The starting design was a nanobody (VHH) modelled against a peptidase A2 domain-containing protein from Methanosarcinales. It sat along a strand on the target's surface, using framework residues as well as its CDR loops. Positions are numbered sequentially along each chain, without an antibody numbering scheme. All structures and outcomes were computed, with each effect taken from a prediction of the interface, and none was confirmed by experiment.

Target sequence: MSECIYPYRIIRGVSSPIIPVIIMKGVNMARIYAYVDSGATYSVFSADDAEKLGMDMEMGEPRYLMTGDGGSILIYLHDIKLEIGACTFNAVVGFSDHLGIGFDILGRKSVFERLVFCFDDRREELRILEE

Starting nanobody: QVQLVESGGGLVQAGGSLRLSCAASGFTESIKLMAWYRQAPGKEREWVAAIFTSDGTTKYADSVKGRFTISRDNAKNTVYLQMNSLKPEDTAVYYCYVYRGKSYWGQGTQVTVSA

Computed backbone of the complex, before any changes:
């Protein structure tokens, strides 16, 4: 069992589980920082991130997702590779122009199904466990 | 009382055409998105085409572009999939999908394309 530990990051006065992620499509790659959100069904990244990967965001599968405020957000689903900690894997990720909080988000599909996340608010640390 | 009823599936030779229909009933508010998905034996369900009801914009998976056309009868909440130049790899159960506040799925209709 291996383990990666990431301190929470302070963003606008709030200590949050935001971690580095490498995103990859074909020969293109970029490093982003994403909020690890167990309440999100899909990972959702910004349109700028799609541009970094040379992707046309709107060529993906359109889906509406419910947001925490009762509204809906339109995302476009794409298959890409993610590297998180020491693990590289294929993931289904949504891309959107309308991320309300301004952060890329890691959600449950393709990500929490692969990695075990431990949120330690007392130490302000996120631990990622691999099998 | 929401119902999605697909029809129009069947057996057709390669190069042939089929038109699928999905009648959506029981929705009290405007539908936002209507779509078709398909699932071949042993494969995951995959998206085929979508239409946004607000402006009629259509989107297609790469594998069907230029061969399939999604359309909608606004008055009837009915979505169609015109499938032309069918190939054996188009063989699948085709599902109607509707989004209005949440996702709704039809029961599926079988399309079989023989070589």
């Amino acid at each position: 069992m291996s383990e990666c530990i990431y301190p929470y990051r302070i963003i606008r006065g709030v200590s949050s589980p935001i971690i580095p992620v490498i995103i990859m499509k074909g020969v293109n790659m970029a490093r982003i920082y994403a909020y690890v959100d167990s309440g999100a069904t899909y990972s959702v990244f910004s349109a700028d991130d799609a541009e970094k990967l040379g992707m046309d965001m709107e060529m993906g599968e359109p889906r509406y997702l419910m947001t925490g405020d009762g509204g809906s957000i339109l995302i476009y689903l794409h298959d890409i590779k993610l590297e998180i900690g020491a693990c590289t894997f294929n993931a289904v990720v949504g891309f959107s122009d309308h991320l309300g909080i301004g952060f890329d988000i890691l959600g449950r599909k393709s990500v929490f199904e692969r990695l075990v996340f431990c949120f330690d608010d007392r130490r302000e640390e996120l631990r990622i466990l691999e099998e | 009382q929401v119902q999605l009823v697909e029809s129009g599936g069947g057996l057709v030779q390669a190069g042939g055409s089929l038109r699928l229909s999905c009648a959506a009933s029981g929705f009290t508010e405007s539908i936002k998105l209507m779509a078709w998905y398909r699932q071949a034996p042993g494969k995951e369900r995959e998206w085929v085409a979508a239409i946004f009801t607000s402006d009629g914009t259509t989107k297609y998976a790469d594998s069907v572009k230029g061969r399939f056309t999604i359309s909608r009868d606004n008055a009837k909440n009915t979505v169609y999939l015109q499938m032309n130049s069918l190939k054996p790899e188009d063989t699948a159960v085709y599902y109607c999908y509707v989004y209005r506040g949440k996702s709704y799925w039809g029961q599926g209709t079988q399309v079989t394309v023989s070589a």

The strand ran from Glu61 to Met66 of the target. Near its beginning, the nanobody's framework residue Trp47 lay against Gly60, Glu61 and Pro62, while Tyr37, also in the framework, rested on Glu61 and hydrogen-bonded to both Glu61 and Arg63. From CDR2, Ala50 and Phe52 met the target's Pro62, Phe52 also reached Leu74, and Lys59 formed a salt bridge with Glu58 in a short helix. Further along, the target's Tyr64 was flanked by Lys32 and Leu33 of CDR1 and by Tyr99 of CDR3, which also hydrogen-bonded to the target's Ser72.

Each candidate was made from the parent sequence, meaning the best design up to that point, and was compared with it. All changes were in the nanobody.

## Candidate 1: K32L

With K32L in CDR1, the modelled interaction got stronger. Lys32 had rested against the target's Tyr64, and Leu32 did the same, so the partner stayed while the chemistry changed. Lysine can lay its carbon chain on an aromatic ring, but it is flexible and ends in a charge that needs water or an acidic partner. Leucine probably suited the ring better by offering a compact, wholly nonpolar surface. K32L entered the parent sequence.

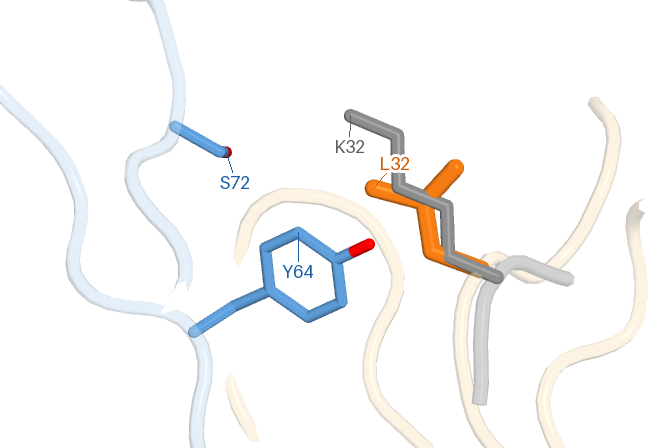
K32L beside the target's Tyr64 and Ser72, with the old side chain in gray, the new one in orange and target residues in blue. Each close-up shows one of several predicted models, with close polar atoms joined by dashes; the text counts only contacts that most of the models share.

## Candidate 2: S103E

The CDR3 change S103E ranked higher than the parent. Ser103 had made no lasting contact with the target, whereas Glu103 formed a salt bridge with its Arg63. Glutamate is longer than serine and carries a negative charge that complements arginine, so this new pairing was the likely source of the gain. The change was carried forward alongside K32L.

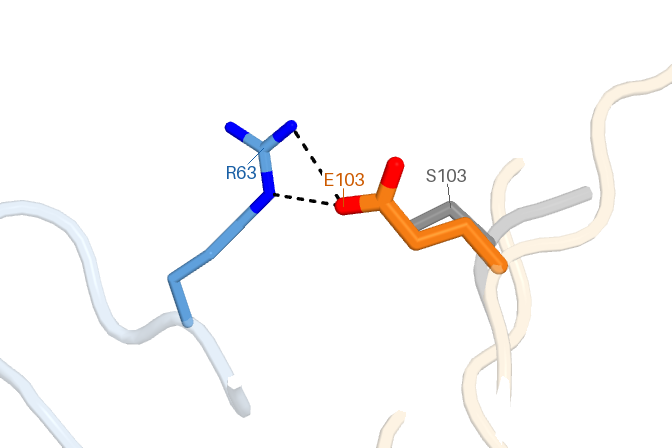
S103E and the target's Arg63.

## Candidate 3: T58Q and R100A

Together, T58Q in CDR2 and R100A in CDR3 strengthened the modelled interaction. Neither nanobody position held a steady contact with the target before or after, so the contacts did not explain the gain. An indirect effect on loop shape or overall charge was possible, but neither change was tested alone and neither could be given the credit. Both joined the parent sequence.

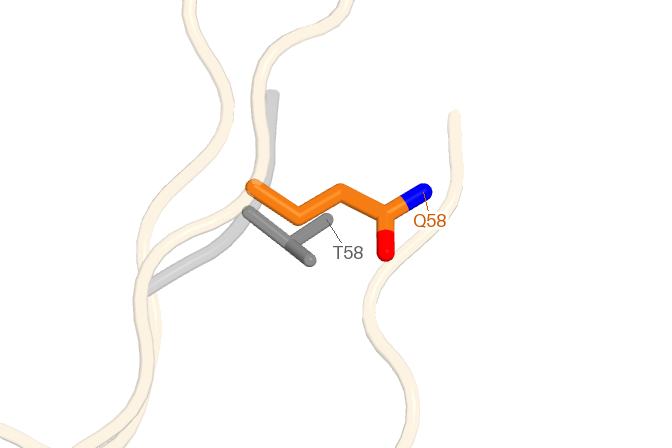
T58Q, with no target residue near enough to be drawn.

## Candidate 4: Y99R

Y99R, in CDR3, ranked far lower. In the parent, Tyr99 lay against the target's Tyr64 and Ser72 and hydrogen-bonded to the latter. With arginine there, the nanobody could not be placed reliably on the target, leaving no new contacts to interpret. Arginine can donate hydrogen bonds, but a flexible, charged chain was presumably a poor substitute for a rigid ring tipped with a hydroxyl. Tyr99 stayed.

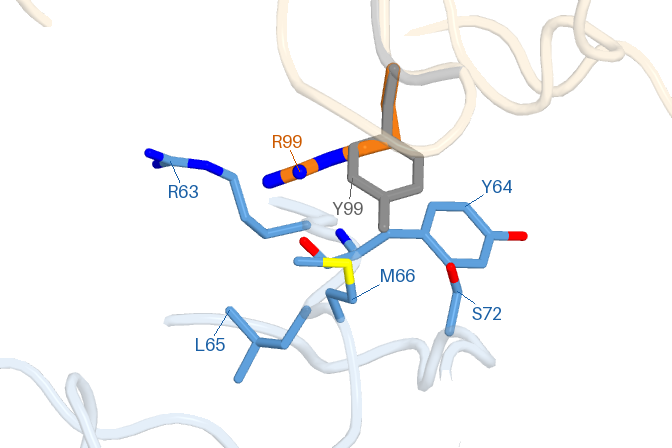
Y99R laid onto the parent's pose, with the target's Arg63, Tyr64, Leu65, Met66 and Ser72.

## Candidate 5: E103D

The ranking was about the same after E103D in CDR3. Asp103 kept the salt bridge that Glu103 had made with the target's Arg63, and the nanobody's Tyr97 now also leaned on that arginine and hydrogen-bonded to it. Aspartate is one carbon shorter than glutamate, so the charge appeared to matter more than the exact reach. The added Tyr97 contacts brought no net gain, and the parent kept Glu103.

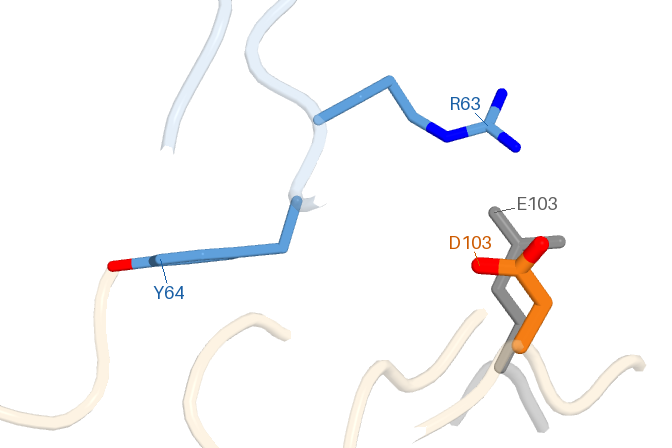
E103D near the target's Arg63 and Tyr64.

## Candidate 6: K59I and E103A

Combining K59I in CDR2 with E103A in CDR3 made the modelled interaction much weaker. The parent's Lys59 had formed a salt bridge with the target's Glu58, hydrogen-bonded to that residue's backbone and rested on Pro62, while Glu103 had paired with Arg63. The candidate yielded no trustworthy pose. Neither isoleucine nor alanine can form a salt bridge, so the loss of both charge pairs was a plausible cause, although the share due to each was unknown. Neither change was kept.

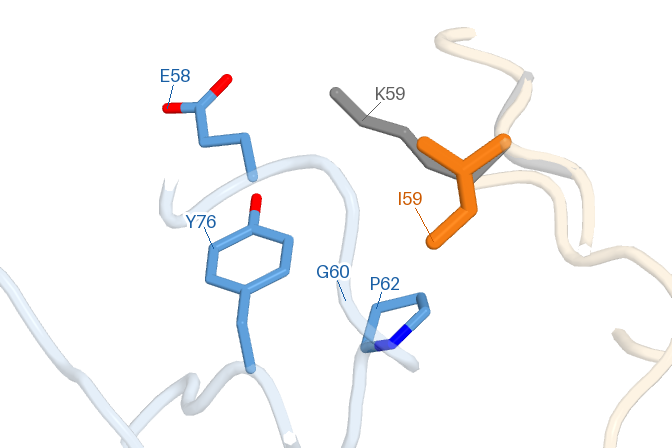
K59I laid onto the parent's pose, with the target's Glu58, Gly60, Pro62 and Tyr76.

## Candidate 7: Y99H and E103R

The candidate carrying Y99H and E103R, both in CDR3, fell far down the ranking. Its position on the target was uncertain, so the parent's contacts were the only guide. Histidine is aromatic but shorter and more polar than Tyr99, and may have been unable to span the target's Tyr64 and Ser72. Arginine at 103 would put a positive charge where glutamate had paired with the target's Arg63. Either change could have done the damage, and both were discarded.

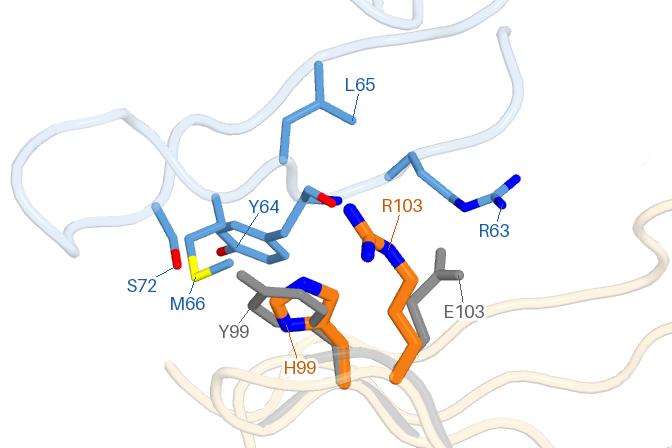
Y99H and E103R laid onto the parent's pose, with the target's Arg63, Tyr64, Leu65, Met66 and Ser72.

## Candidate 8: Y97S

Y97S, at the base of CDR3, left the modelled interaction essentially unchanged. Tyr97 had only grazed the target's Arg63, and the much smaller Ser97 made no persistent contact. Giving up a whole aromatic ring at so little cost suggested that this tyrosine contributed little to the interface. The parent sequence remained as it was.

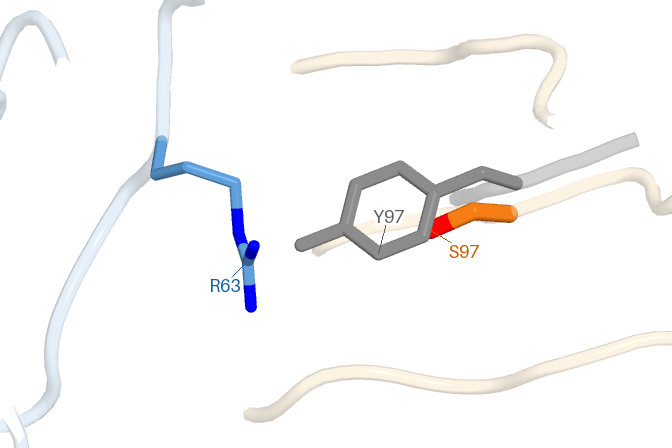
Y97S beside the target's Arg63.

## Candidate 9: Y99V

After Y99V in CDR3, the modelled interaction became far weaker. Val99 still lay against the target's Tyr64, but the packing and hydrogen bond that tyrosine had made with Ser72 were gone. The nanobody's Ala50 and Lys59 also lost their packing on the target's Pro62. Valine is short and has no polar group, and the losses in CDR2 suggested that Tyr99 had helped to seat the whole nanobody. The change was not adopted.

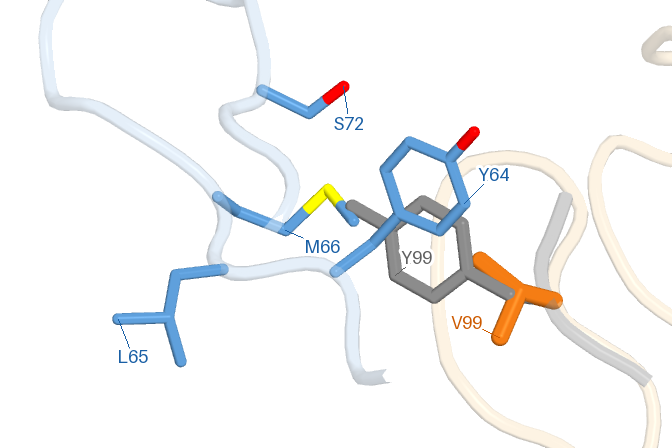
Y99V with the target's Tyr64, Leu65, Met66 and Ser72.

## Candidate 10: G101V

G101V in CDR3 ranked roughly level with the parent. Gly101 had brushed the target's Met66, and Val101 did no more than that. A nonpolar side chain might have been expected to suit methionine, but close packing did not develop. The loop evidently had room for valine without profiting from it, and glycine was retained.

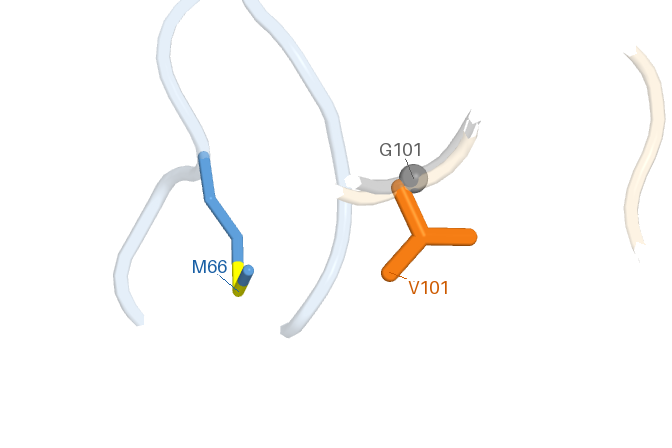
G101V near the target's Met66.

## Candidate 11: F52I and E103D

Pairing F52I in CDR2 with E103D in CDR3 made little difference to the ranking. Phe52 had sat against the target's Pro62, Tyr64 and Leu74, whereas Ile52 made only glancing contact with these and with Tyr76. Asp103 again preserved the salt bridge with the target's Arg63. Both changes conserved the character of the side chain, one nonpolar and the other acidic, which may be why they were tolerated. Neither was carried forward.

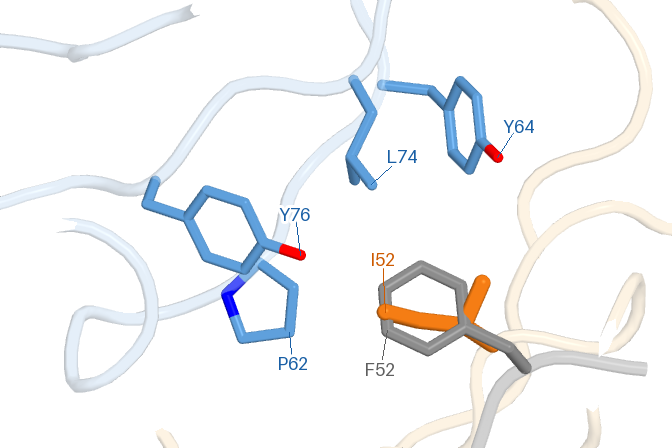
F52I among the target's Pro62, Tyr64, Leu74 and Tyr76.

## Candidate 12: F52I

On its own, F52I also left the modelled interaction about as strong as before. The close packing of this CDR2 residue again gave way to light contact with the target's Pro62, Tyr64, Leu74 and Tyr76. This indicated that E103D had not been masking a penalty in the previous candidate. The largely hydrophobic patch seemed to accept a smaller nonpolar side chain in place of a ring, but with nothing gained, Phe52 stayed.

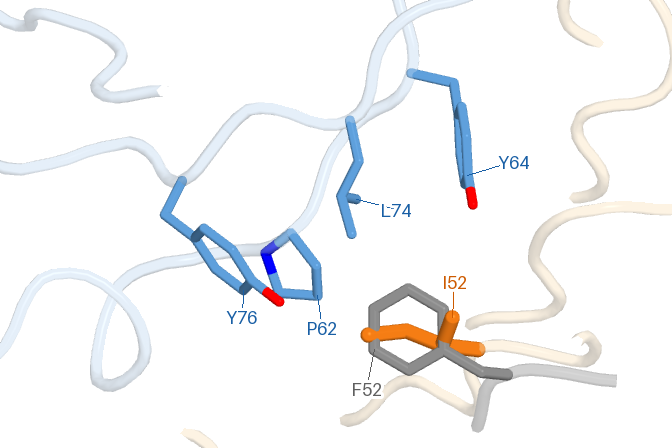
F52I as a single change, with the target's Pro62, Tyr64, Leu74 and Tyr76.

## Candidate 13: A50G and Y99R

A50G in CDR2 together with Y99R in CDR3 ranked much lower than the parent. No dependable pose emerged. Glycine removed the methyl group that Ala50 had placed against the target's Pro62, and arginine replaced the ring that had met Tyr64 and Ser72. Because Y99R alone had already caused a large drop, the result revealed little about A50G beyond its failure to rescue that change. Both were dropped.

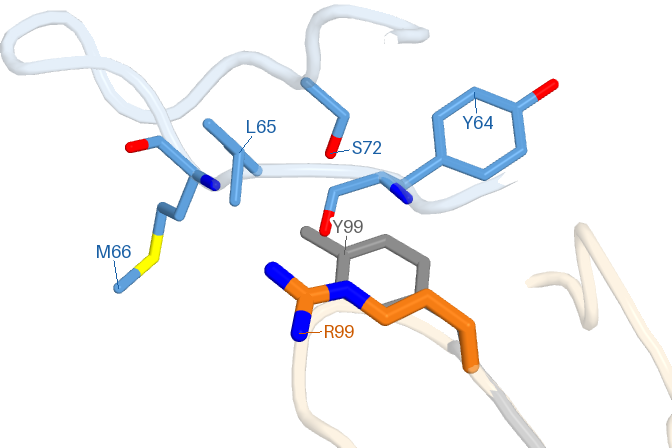
Y99R laid onto the parent's pose, with the target's Tyr64, Leu65, Met66 and Ser72.

## Candidate 14: Y99N

Y99N in CDR3 weakened the modelled interaction. Asn99 hydrogen-bonded to the backbone of the target's Tyr64, but lost tyrosine's packing on Tyr64 and Ser72 as well as the hydrogen bond to Ser72. The new backbone bond may explain why the penalty was milder than with valine or arginine. Across these variants, the likeliest reading was that the site favored a broad ring and a far-reaching polar group together. The parent kept Tyr99.

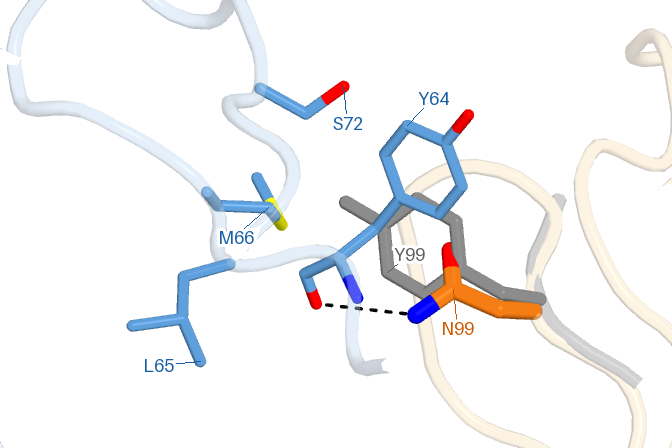
Y99N with the target's Tyr64, Leu65, Met66 and Ser72.

## Candidate 15: E103S

Restoring the original CDR3 serine with E103S lowered the ranking. The salt bridge with the target's Arg63 disappeared, and Ser103 only skimmed that residue. This mirrored the earlier gain from S103E and, with aspartate having matched glutamate, supported the inference that a negative charge was what counted here. Glu103 was retained.

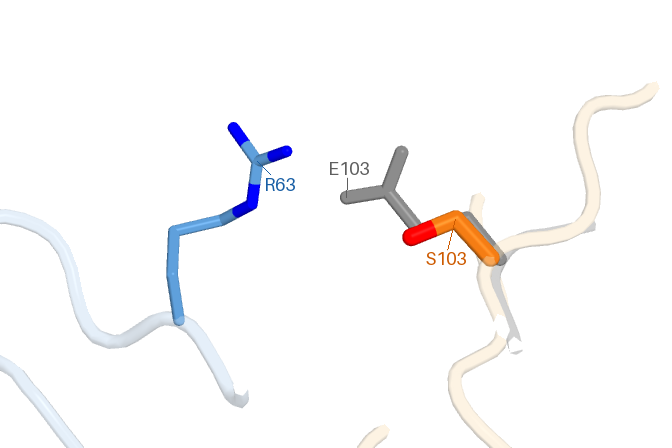
E103S opposite the target's Arg63.

## Candidate 16: L33F

With L33F in CDR1, the modelled interaction got weaker. Phe33 lay against the target's Pro62 and Tyr64, just as Leu33 had. Elsewhere, however, the nanobody's Trp47 lost its packing on the target's Gly60, and Ala50 lost its packing on Pro62. The bulkier ring probably nudged these neighbors away from the target, so extra hydrophobic surface came at the expense of fit. The change was set aside.

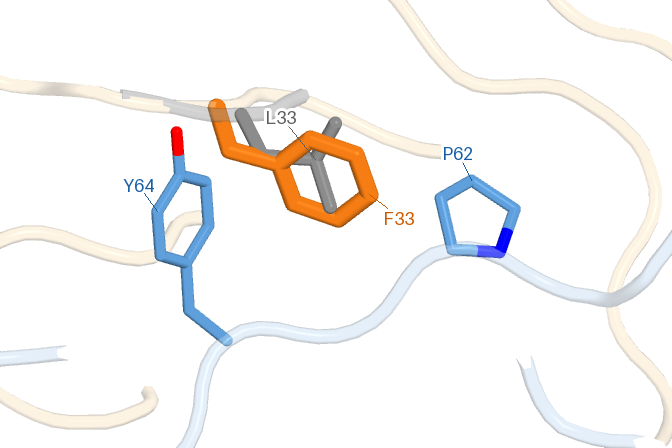
L33F against the target's Pro62 and Tyr64.

## The final design

The best design overall was candidate 3, which carried K32L, T58Q, R100A and S103E. It ranked far higher than the starting nanobody, and its interface was predicted with confidence.

Final nanobody: QVQLVESGGGLVQAGGSLRLSCAASGFTESILLMAWYRQAPGKEREWVAAIFTSDGTQKYADSVKGRFTISRDNAKNTVYLQMNSLKPEDTAVYYCYVYAGKEYWGQGTQVTVSA

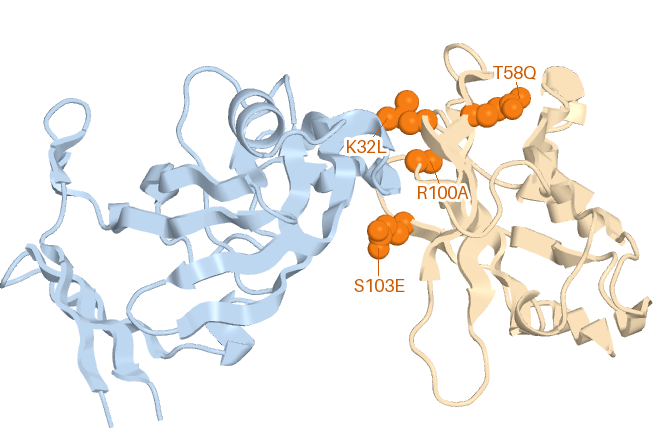
The whole final complex, with the target in pale blue, the nanobody in pale orange and the side chains that differ from the start as orange spheres.

## What the predictions favored for this target

The predictions favored close nonpolar packing around the target's Pro62 and Tyr64, supported by complementary charges. Tyrosine at nanobody position 99, meeting Tyr64 and hydrogen-bonding to Ser72, outranked every replacement tried. Leucine was preferred to lysine at 32 and to phenylalanine at 33, while position 52 accepted either phenylalanine or isoleucine. Opposite the target's Arg63, position 103 did best with an acidic side chain, whether glutamate or aspartate.

The nanobody's Lys59 paired with the target's Glu58, and its Ala50 rested on Pro62, but neither was changed alone, so their individual importance remained uncertain. The same caution applied to its Gln58 and Ala100, which improved the ranking as a pair without steady target contacts. Framework residues Tyr37 and Trp47, never varied, covered the target from Gly60 to Pro62 in the final model. The changes tried at nanobody positions 97 and 101 made little difference.

The changes to avoid, according to the predictions, were replacing Tyr99, crowding position 33 with a larger side chain, and removing the negative charge at 103, especially when the positive charge at 59 was lost with it.